# Fitting a nanobody to an MPN domain

A histidine sits in a loop of the target, flanked by glutamine and lysine, beside a patch of hydrophobic strand residues. This site belongs to an MPN domain-containing protein from Gammaproteobacteria, and the binder is a nanobody (VHH). Every structure and binding effect here comes from computation, not measurement.

Target sequence, possibly one domain of the protein: MNLLRPRIALLEYEVFMVVFLDSQHKVIAIEEMFRGSISSASVYPREVAKAVLMHNAVAVIFAHNHPSGQTDPSLADKDITHALMNALSLFDVRVLDHFIFGAGPTVSMAERGML

Starting nanobody: QVQLQESGGGLVQAGGSLRLSCAASGTILYILWMGWYRQAPGKERELVAGIIGRSRTIYADSVKSRFTISRDNAKNTVYLQMNSLKPEDTAVYYCAALILSDRIREYWGQGTQVTVSS

This is the structural model for those sequences.
Amino acid sequence: MNLLRPRIALLEYEVFMVVFLDSQHKVIAIEEMFRGSISSASVYPREVAKAVLMHNAVAVIFAHNHPSGQTDPSLADKDITHALMNALSLFDVRVLDHFIFGAGPTVSMAERGML
Amino acid sequence: QVQLQESGGGLVQAGGSLRLSCAASGTILYILWMGWYRQAPGKERELVAGIIGRSRTIYADSVKSRFTISRDNAKNTVYLQMNSLKPEDTAVYYCAALILSDRIREYWGQGTQVTVSS
């Protein structure tokens, strides 16, 4: 049996990933941008905006894991997502979704109506 | 190891229809994005249609109302129903996907030729 385990879903700490997309929704880059507790105090919109401009991205997808395994979006997840959306709107960059991974079912915040 | 396999291309007369399929195989935890691009000779590859997550669709303006993208989540397969085909739809059609397995990666299929005769 060939066991492939997802590295981001099994981490004991949170990792915040950004997928940078061009105008055709092709992937420009995938970066792990922040580690540790993911919150408005640890995720910096200016650093995301700098990376967006560096890549000439017009859209992004966010992803992060919950080490607890539960994948329901927290209040902190909602707060940071909205802060990033507000910051990126200044550059006409769309946040297409925010995915939350863990041992439980993957959650799309957009499908939950939270964007 | 994740692979994308396209099928359903071919030769069809103008006004006709084709249905493309793209099956993702391998160790897959979640498909974040899956869609179709096309490239005609001498032109840049362009988005045709895509699905974000499980159900949110987007379309290029040039194919809106004629093409429909859908997804069978149980089979990790995306379909492109192409109706009212025009000669300008002639291209190699590529499946692409953004997939979580051991990490998040982008995958591309080999492409399938669609030729629309006048």
């Amino acid at each position: 049996m060939n066991l492939l385990r997802p590295r981001i879903a099994l981490l004991e700490y949170e990792v915040f990933m950004v997928v940078f997309l061009d105008s055709q929704h092709k992937v420009i880059a995938i970066e792990e941008m922040f580690r540790g507790s993911i919150s408005s105090a640890s995720v910096y919109p200016r650093e995301v905006a700098k990376a967006v401009l560096m890549h000439n991205a017009v859209a992004v997808i966010f992803a992060h894991n919950h080490p607890s395994g539960q994948t329901d979006p927290s209040l902190a997840d909602k707060d940071i997502t909205h802060a990033l959306m507000n910051a990126l709107s200044l550059f006409d960059v769309r946040v297409l979704d925010h995915f939350i991974f863990g041992a439980g079912p993957t959650v799309s915040m957009a499908e939950r109506g939270m964007l | 190891q994740v692979q994308l396999q396209e099928s359903g291309g071919g030769l069809v007369q103008a006004g006709g229809s084709l249905r493309l399929s793209c099956a993702a195989s391998g160790t897959i935890l979640y498909i974040l994005w899956m869609g179709w691009y096309r490239q005609a000779p001498g032109k840049e590859r362009e988005l045709v249609a895509g699905i974000i997550g499980r159900s949110r669709t987007i379309y290029a303006d040039s194919v809106k109302s004629r093409f429909t993208i859908s997804r069978d989540n149980a089979k990790n397969t995306v379909y492109l129903q192409m109706n009212s085909l025009k000669p300008e739809d002639t291209a190699v059609y590529y499946c692409a996907a953004l997939i979580l397995s051991d990490r998040i990666r982008e995958y591309w299929g080999q492409g399938t030729q669609v030729t629309v005769s006048s």

Numbering is sequential along each chain, not by an antibody scheme. That histidine is target H25, which the nanobody initially meets with W33, Y37 and I58. All mutations are in the nanobody, and each mutant is built on and compared with the running best, initially the starting design.

## Mutant 1

Q: Consider L98R and E106D, both in CDR3. Do they raise, lower or preserve predicted binding?

A: They lower it sharply. L98 rests on target V19, while E106 packs against target V27 and hydrogen-bonds to its backbone. The mutant has no reliable pose. Arginine may suit the hydrophobic strand poorly, or the shorter aspartate may fall short.

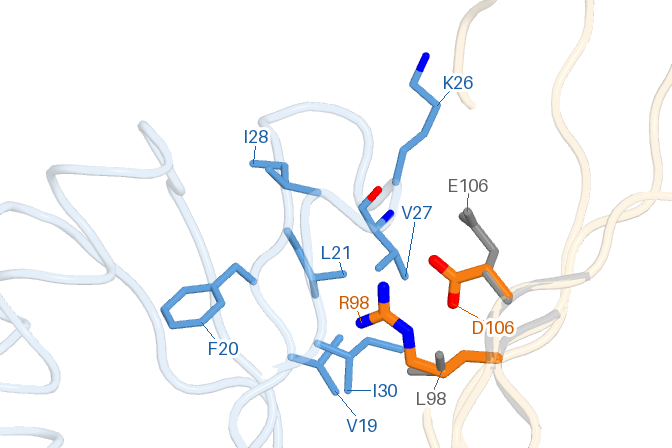
L98R and E106D are laid onto the earlier pose near target V19 and V27, with old side chains gray, new ones orange and target residues blue. These views use one predicted model apiece and draw its polar contacts as dashes; the description keeps to bonds found in a majority of the models.

## Mutant 2

Q: If we swap in R56T and I58L in CDR2, does the predicted hold on the target change?

A: Yes, it weakens greatly, and the pose becomes uncertain. R56 forms a salt bridge with target D97, bonds to the backbone of L96 and touches A110; threonine lacks its charge and reach. I58 lies against target H25, where leucine's different branching could also matter.

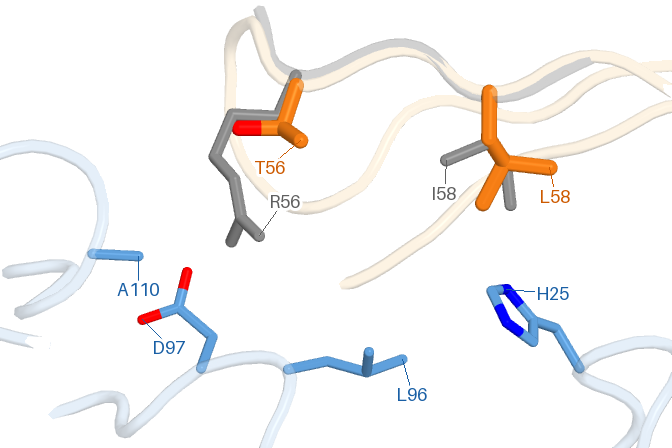
R56T and I58L are laid onto the earlier pose near target H25, L96 and D97.

## Mutant 3

Q: True or false: with Y30V in CDR1 and S55L in CDR2, predicted binding falls below the running best.

A: True, far below, with no dependable placement. Y30 spans target F99, F101 and T106, a surface valine is probably too small to cover. S55 only grazes target E111, where leucine would put a greasy group near a charge.

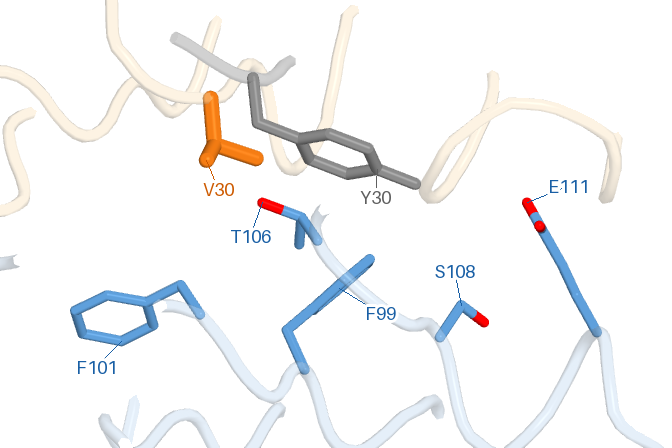
Y30V is shown with target F99, F101 and T106.

## Mutant 4

Q: Do R56G in CDR2 and D102E in CDR3 cost any predicted binding?

A: Yes, a great deal, and no clear pose emerges. Glycine removes the side chain that pairs with target D97. D102 only brushes target R5 through I8, and glutamate keeps its charge, so R56G is the likelier cause, though it is not isolated.

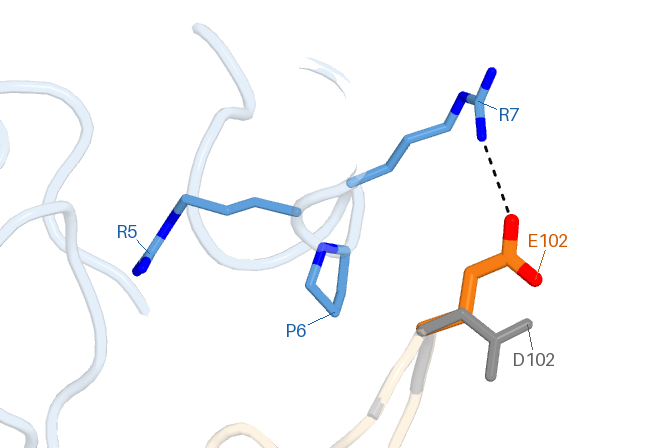
D102E is shown with target R5, P6 and R7.

## Mutant 5

Q: Consider Y30R in CDR1 and L98F in CDR3. Does predicted binding rise, fall or hold?

A: It falls steeply, leaving the placement in doubt. Arginine puts a charge where tyrosine covers target F99 and F101. Phenylalanine keeps position 98 hydrophobic but may crowd target V19.

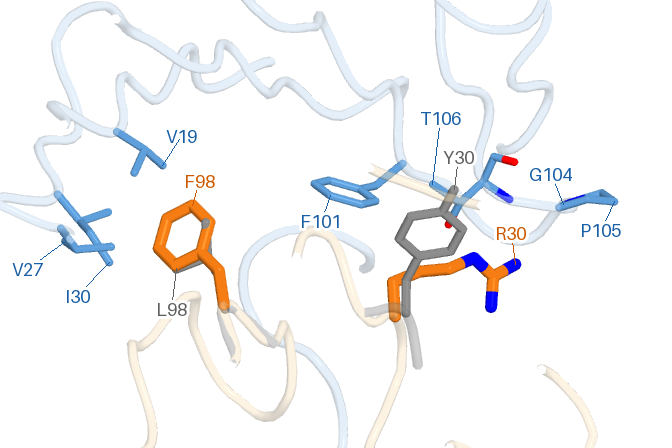
Y30R and L98F are laid onto the earlier pose near target V19, F101 and T106.

## Mutant 6

Q: With L29I in CDR1 and L100F in CDR3, is the nanobody expected to hold on any differently?

A: Not really; the prediction is about the same. Neither residue at 29 makes a lasting target contact. L100 touches target I8 and F101, whereas F100 keeps only F101, so this position seems to tolerate a larger hydrophobe. Neither mutation is kept.

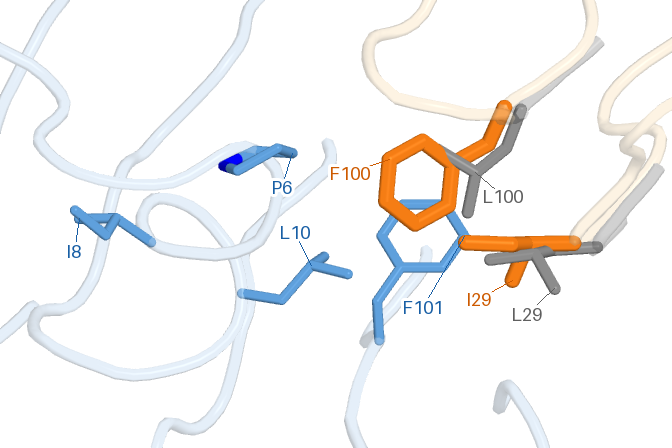
L100F and L29I are shown with target I8 and F101.

## Mutant 7

Q: True or false: I58P in CDR2 and L98M in CDR3 weaken predicted binding.

A: True, severely, and the complex has no trustworthy pose. Proline may distort the backbone that holds position 58 against target H25. Methionine is a milder change, though it trades leucine's branched shape at target V19 for a flexible chain.

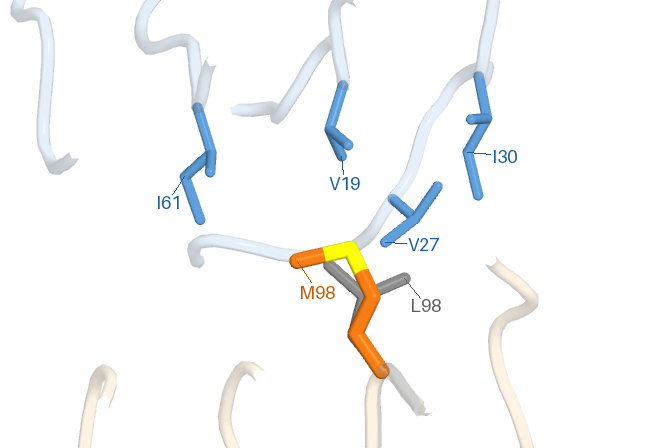
L98M is shown with target V19, V27 and I61.

## Mutant 8

Q: Is there a predicted cost to S55P in CDR2 and D102I in CDR3?

A: Yes, a large one, with the pose unresolved. S55 and D102 make only glancing contacts, with target E111 and the stretch from R5 to I8, which explains little. Proline may bend CDR2, or the acid near target R5 and R7 may be missed.

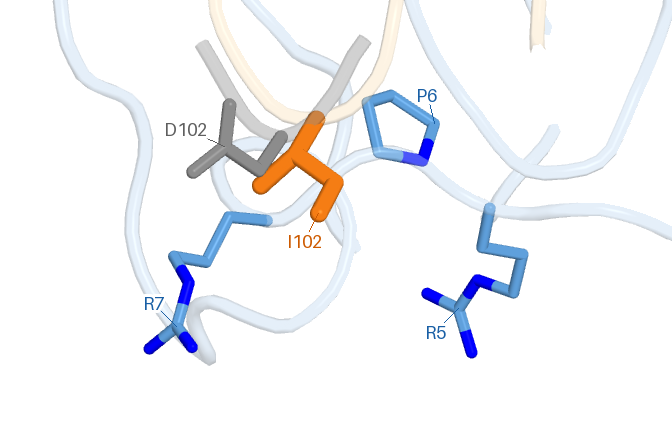
D102I is shown with target R5, P6 and R7.

## Mutant 9

Q: Consider L29I in CDR1 and E106Q in CDR3. Do they raise, lower or preserve predicted binding?

A: They raise it greatly, and this becomes the running best. Position 29 still has no lasting contact. Q106, like the glutamate, packs on target V27 and bonds to its backbone, so the contacts do not explain the gain. A neutral amide may be easier to bury there than an acid. Mutant 6 carried L29I without benefit, which points toward E106Q without proving it.

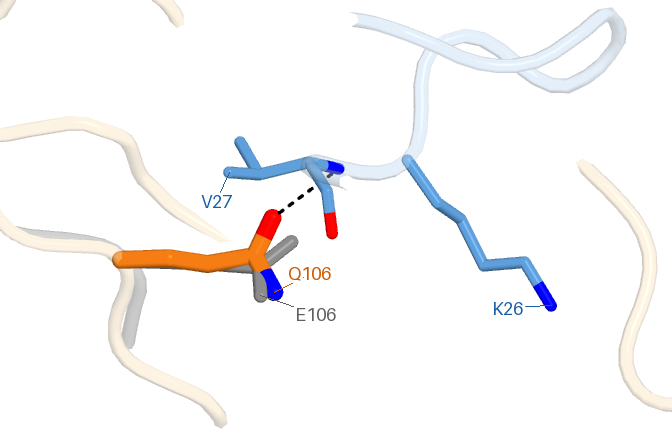
E106Q is shown with target K26 and V27.

## Mutant 10

Q: If we swap in L32K in CDR1 and R54Q in CDR2, does the modelled hold change?

A: Yes, it is much weaker, with no credible pose. L32 nestles against target F99 and F101, where lysine would probably bury a charge. R54 bonds to target E111 through its own backbone; glutamine could do that too, but lacks the complementary charge.

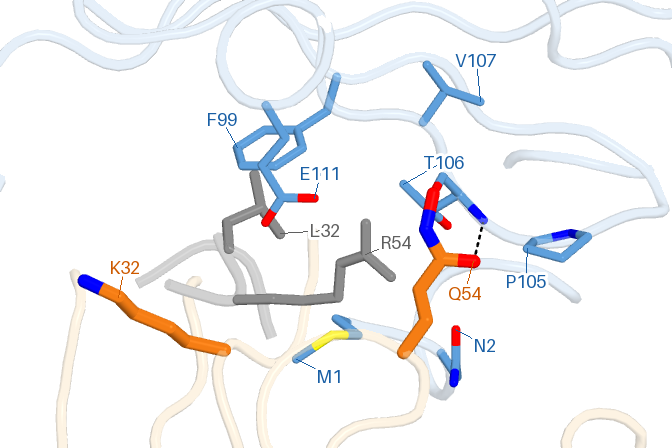
L32K and R54Q are shown with target F99, T106 and E111.

## Mutant 11

Q: True or false: with W33M in CDR1 and S101N in CDR3, predicted binding drops.

A: False; it plainly improves, and both mutations join the running best. W33 has no steady contact in mutant 9, whereas M33 packs on target I61, perhaps because a slim, flexible chain fits better. Position 101 skims target R7 either way, and R56 loses its touch on target A110. The new packing suggests W33M matters more, but it is not tested alone.

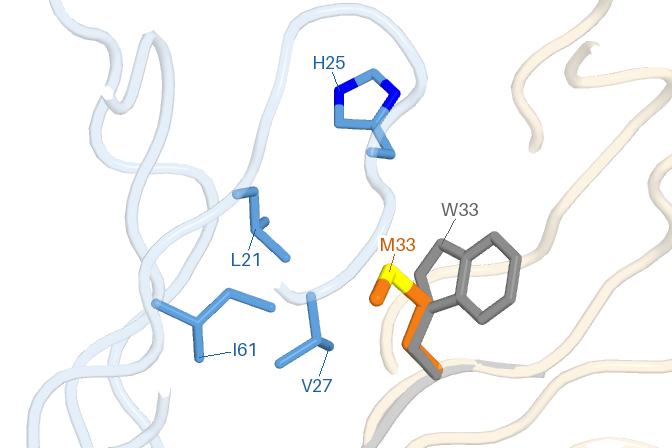
W33M is shown with target L21, H25, V27 and I61.

## Mutant 12

Q: Do I29S and Y30F, both in CDR1, cost any predicted binding?

A: Yes, there is a clear loss. Serine gives up I29's light touch on target R7. F30 keeps the tyrosine's packing on target F99 and T106, and L98 gains contact with target V27. The contacts explain little; the missing hydroxyl or an altered loop shape may be responsible.

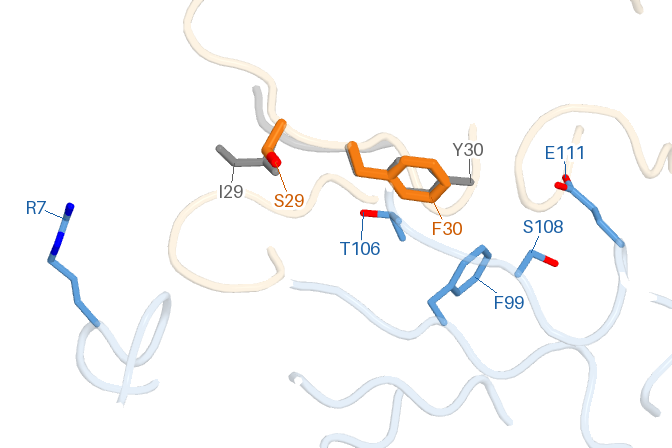
Y30F and I29S are shown with target R7, F99 and T106.

## Mutant 13

Q: Consider N101P and D102L in CDR3. Does predicted binding rise, fall or hold?

A: It falls a long way. In the running best, D102 makes a backbone-to-backbone hydrogen bond with target I8. L102 loses this and leans on target R7, while P101 only skims target P6 and R7. The loop probably shifts, and new packing by Y30 on target F101 and L100 on target I8 does not compensate.

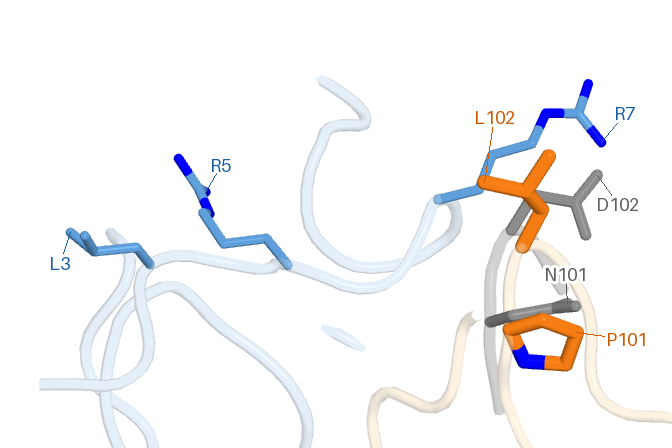
D102L and N101P are shown with target R5 and R7.

## Mutant 14

Q: With L98V and I104V in CDR3, is the nanobody expected to hold on any differently?

A: Yes, far less well. V98 loses target V19 and merely grazes V27, while position 104 moves from target F101 to M17 and I30. L100 gains target I8, but R103 nears the like-charged target R5, and Y37 stops packing on target Q24. The smaller side chains seem to let the interface slip.

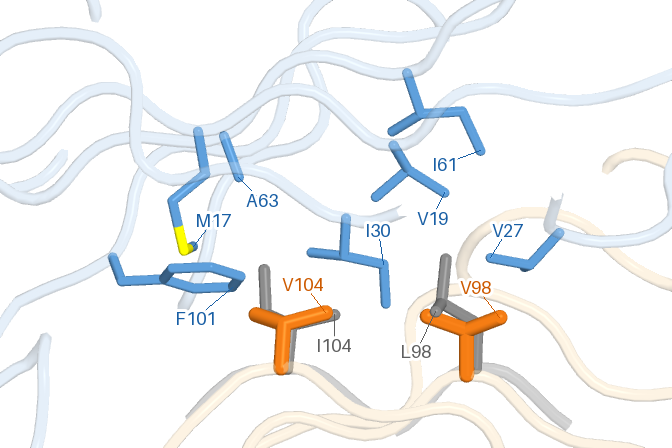
I104V and L98V are shown with target M17, V19, I30 and F101.

## Mutant 15

Q: True or false: R56Y in CDR2 and R103L in CDR3 weaken predicted binding.

A: True, by a wide margin. Y56 bonds to target R94 in place of the L96 backbone. R103 lies against target I8, but L103 finds no stable contact despite being hydrophobic, so reach may matter. Y37 also loses its packing on target Q24.

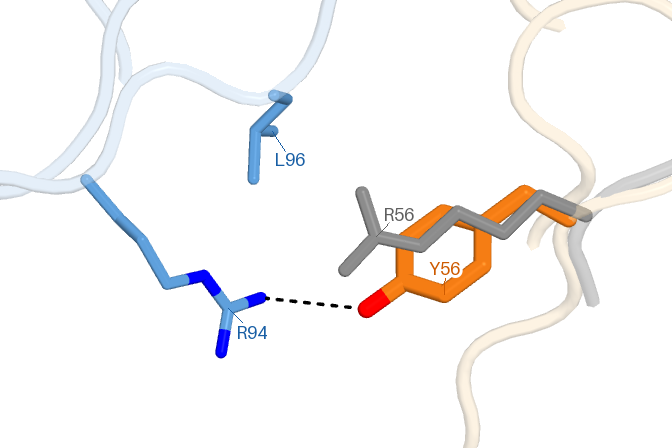
R56Y is shown with target R94 and L96.

## Mutant 16

Q: Is there a predicted cost to I52F and S55H in CDR2?

A: Yes, a heavy one. Position 52 still packs on target L96, position 55 still brushes target E111, and R56 adds contacts with target A110 and E111. These contacts do not account for the loss, though the larger rings may strain CDR2.

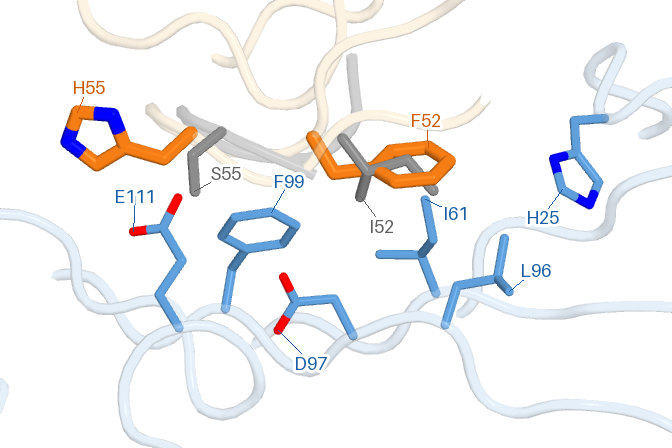
I52F and S55H are shown with target L96, F99 and E111.

## Mutant 17

Q: Consider Y30Q in CDR1 and Q106I in CDR3. Do they raise, lower or preserve predicted binding?

A: They lower it greatly. Q30 keeps target T106 but loses F99. I106 still packs on target V27, but its side chain cannot hydrogen-bond to that backbone. Either loss could outweigh the added contacts of R56 with target A110 and I104 with target V19.

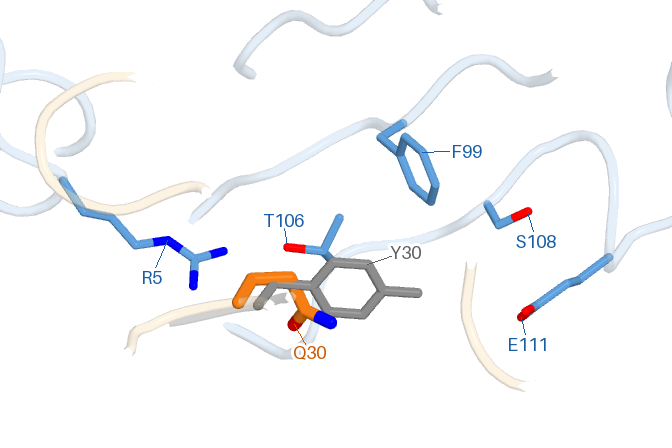
Y30Q is shown with target F99 and T106.

## Mutant 18

Q: If we swap in R54D and R56G in CDR2, does the modelled hold change?

A: Yes, it weakens drastically. D54 still touches target E111, but loses the backbone hydrogen bond and sets acid beside acid, which is probably repulsive. G56 gives up the bond to target L96, and Y37 no longer packs on target Q24.

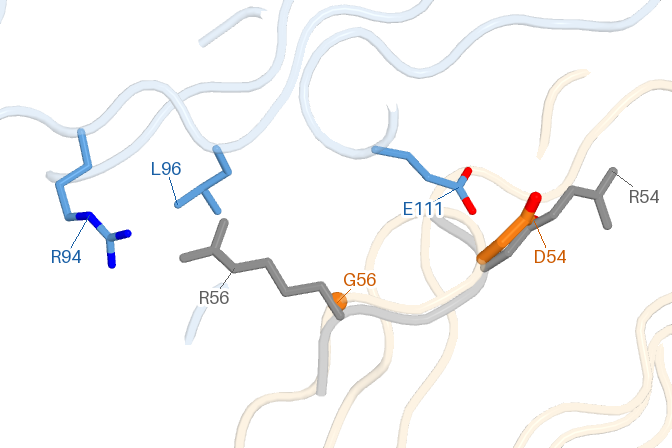
R54D and R56G are shown with target L96 and E111.

## Mutant 19

Q: True or false: with L98F and I104A in CDR3, predicted binding falls below the running best.

A: True, far below, and no convincing pose is found. L98 and I104 cover target V19 and F101. Enlarging one and shrinking the other may cause crowding in one place and a gap in the other.

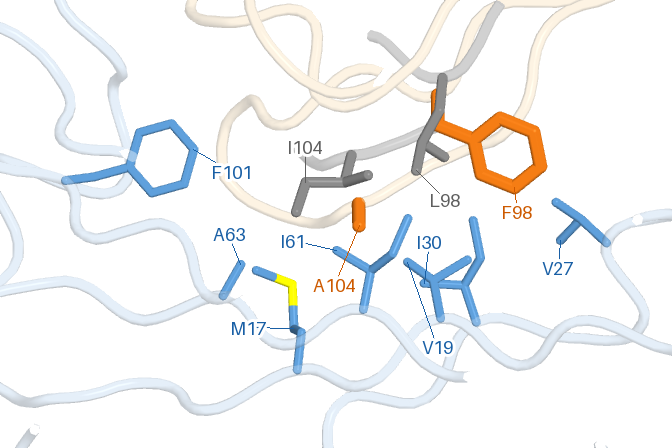
L98F and I104A are shown with target V19, I30 and F101.

## What this target wants

The overall best is mutant 11, carrying L29I, W33M, S101N and E106Q. It has a confidently modelled interface and is predicted to bind far better than the start.

Final nanobody: QVQLQESGGGLVQAGGSLRLSCAASGTIIYILMMGWYRQAPGKERELVAGIIGRSRTIYADSVKSRFTISRDNAKNTVYLQMNSLKPEDTAVYYCAALILNDRIRQYWGQGTQVTVSS

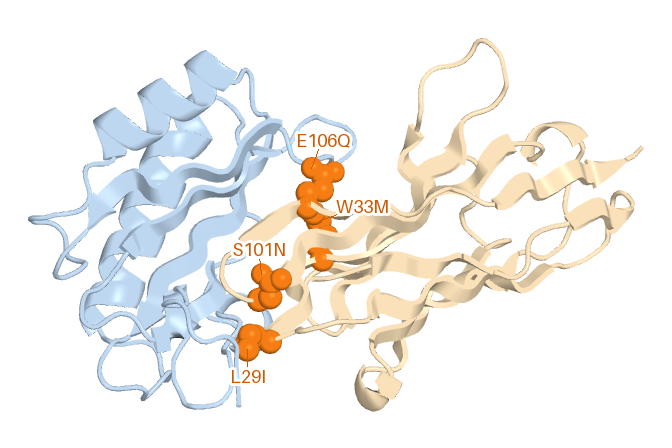
The final complex shows the target in pale blue, the nanobody in pale orange and the side chains that differ from the start as orange spheres.

Because the mutations come in pairs, lessons about single positions are inferences. The predictions favor well-fitted hydrophobic cover for the target's strands: Y30 and L32 on target F99; L32, L100 and I104 on target F101; L98 on target V19; and a flexible M33 on target I61. Every mutant replacing L98 or Y30 fares worse, while position 100 appears to accept phenylalanine.

Around this patch, they favor hydrogen bonds involving backbone: neutral Q106 to target V27, D102 to target I8, R56 to target L96 and R54 to target E111. Framework Y37 and L47, never varied, hold the target's Q24 and H25, with I58 alongside.

The predictions discourage charges on the hydrophobic patch, an acid facing target E111, shorter side chains at 56, 98 or 104, and prolines or added bulk in CDR2.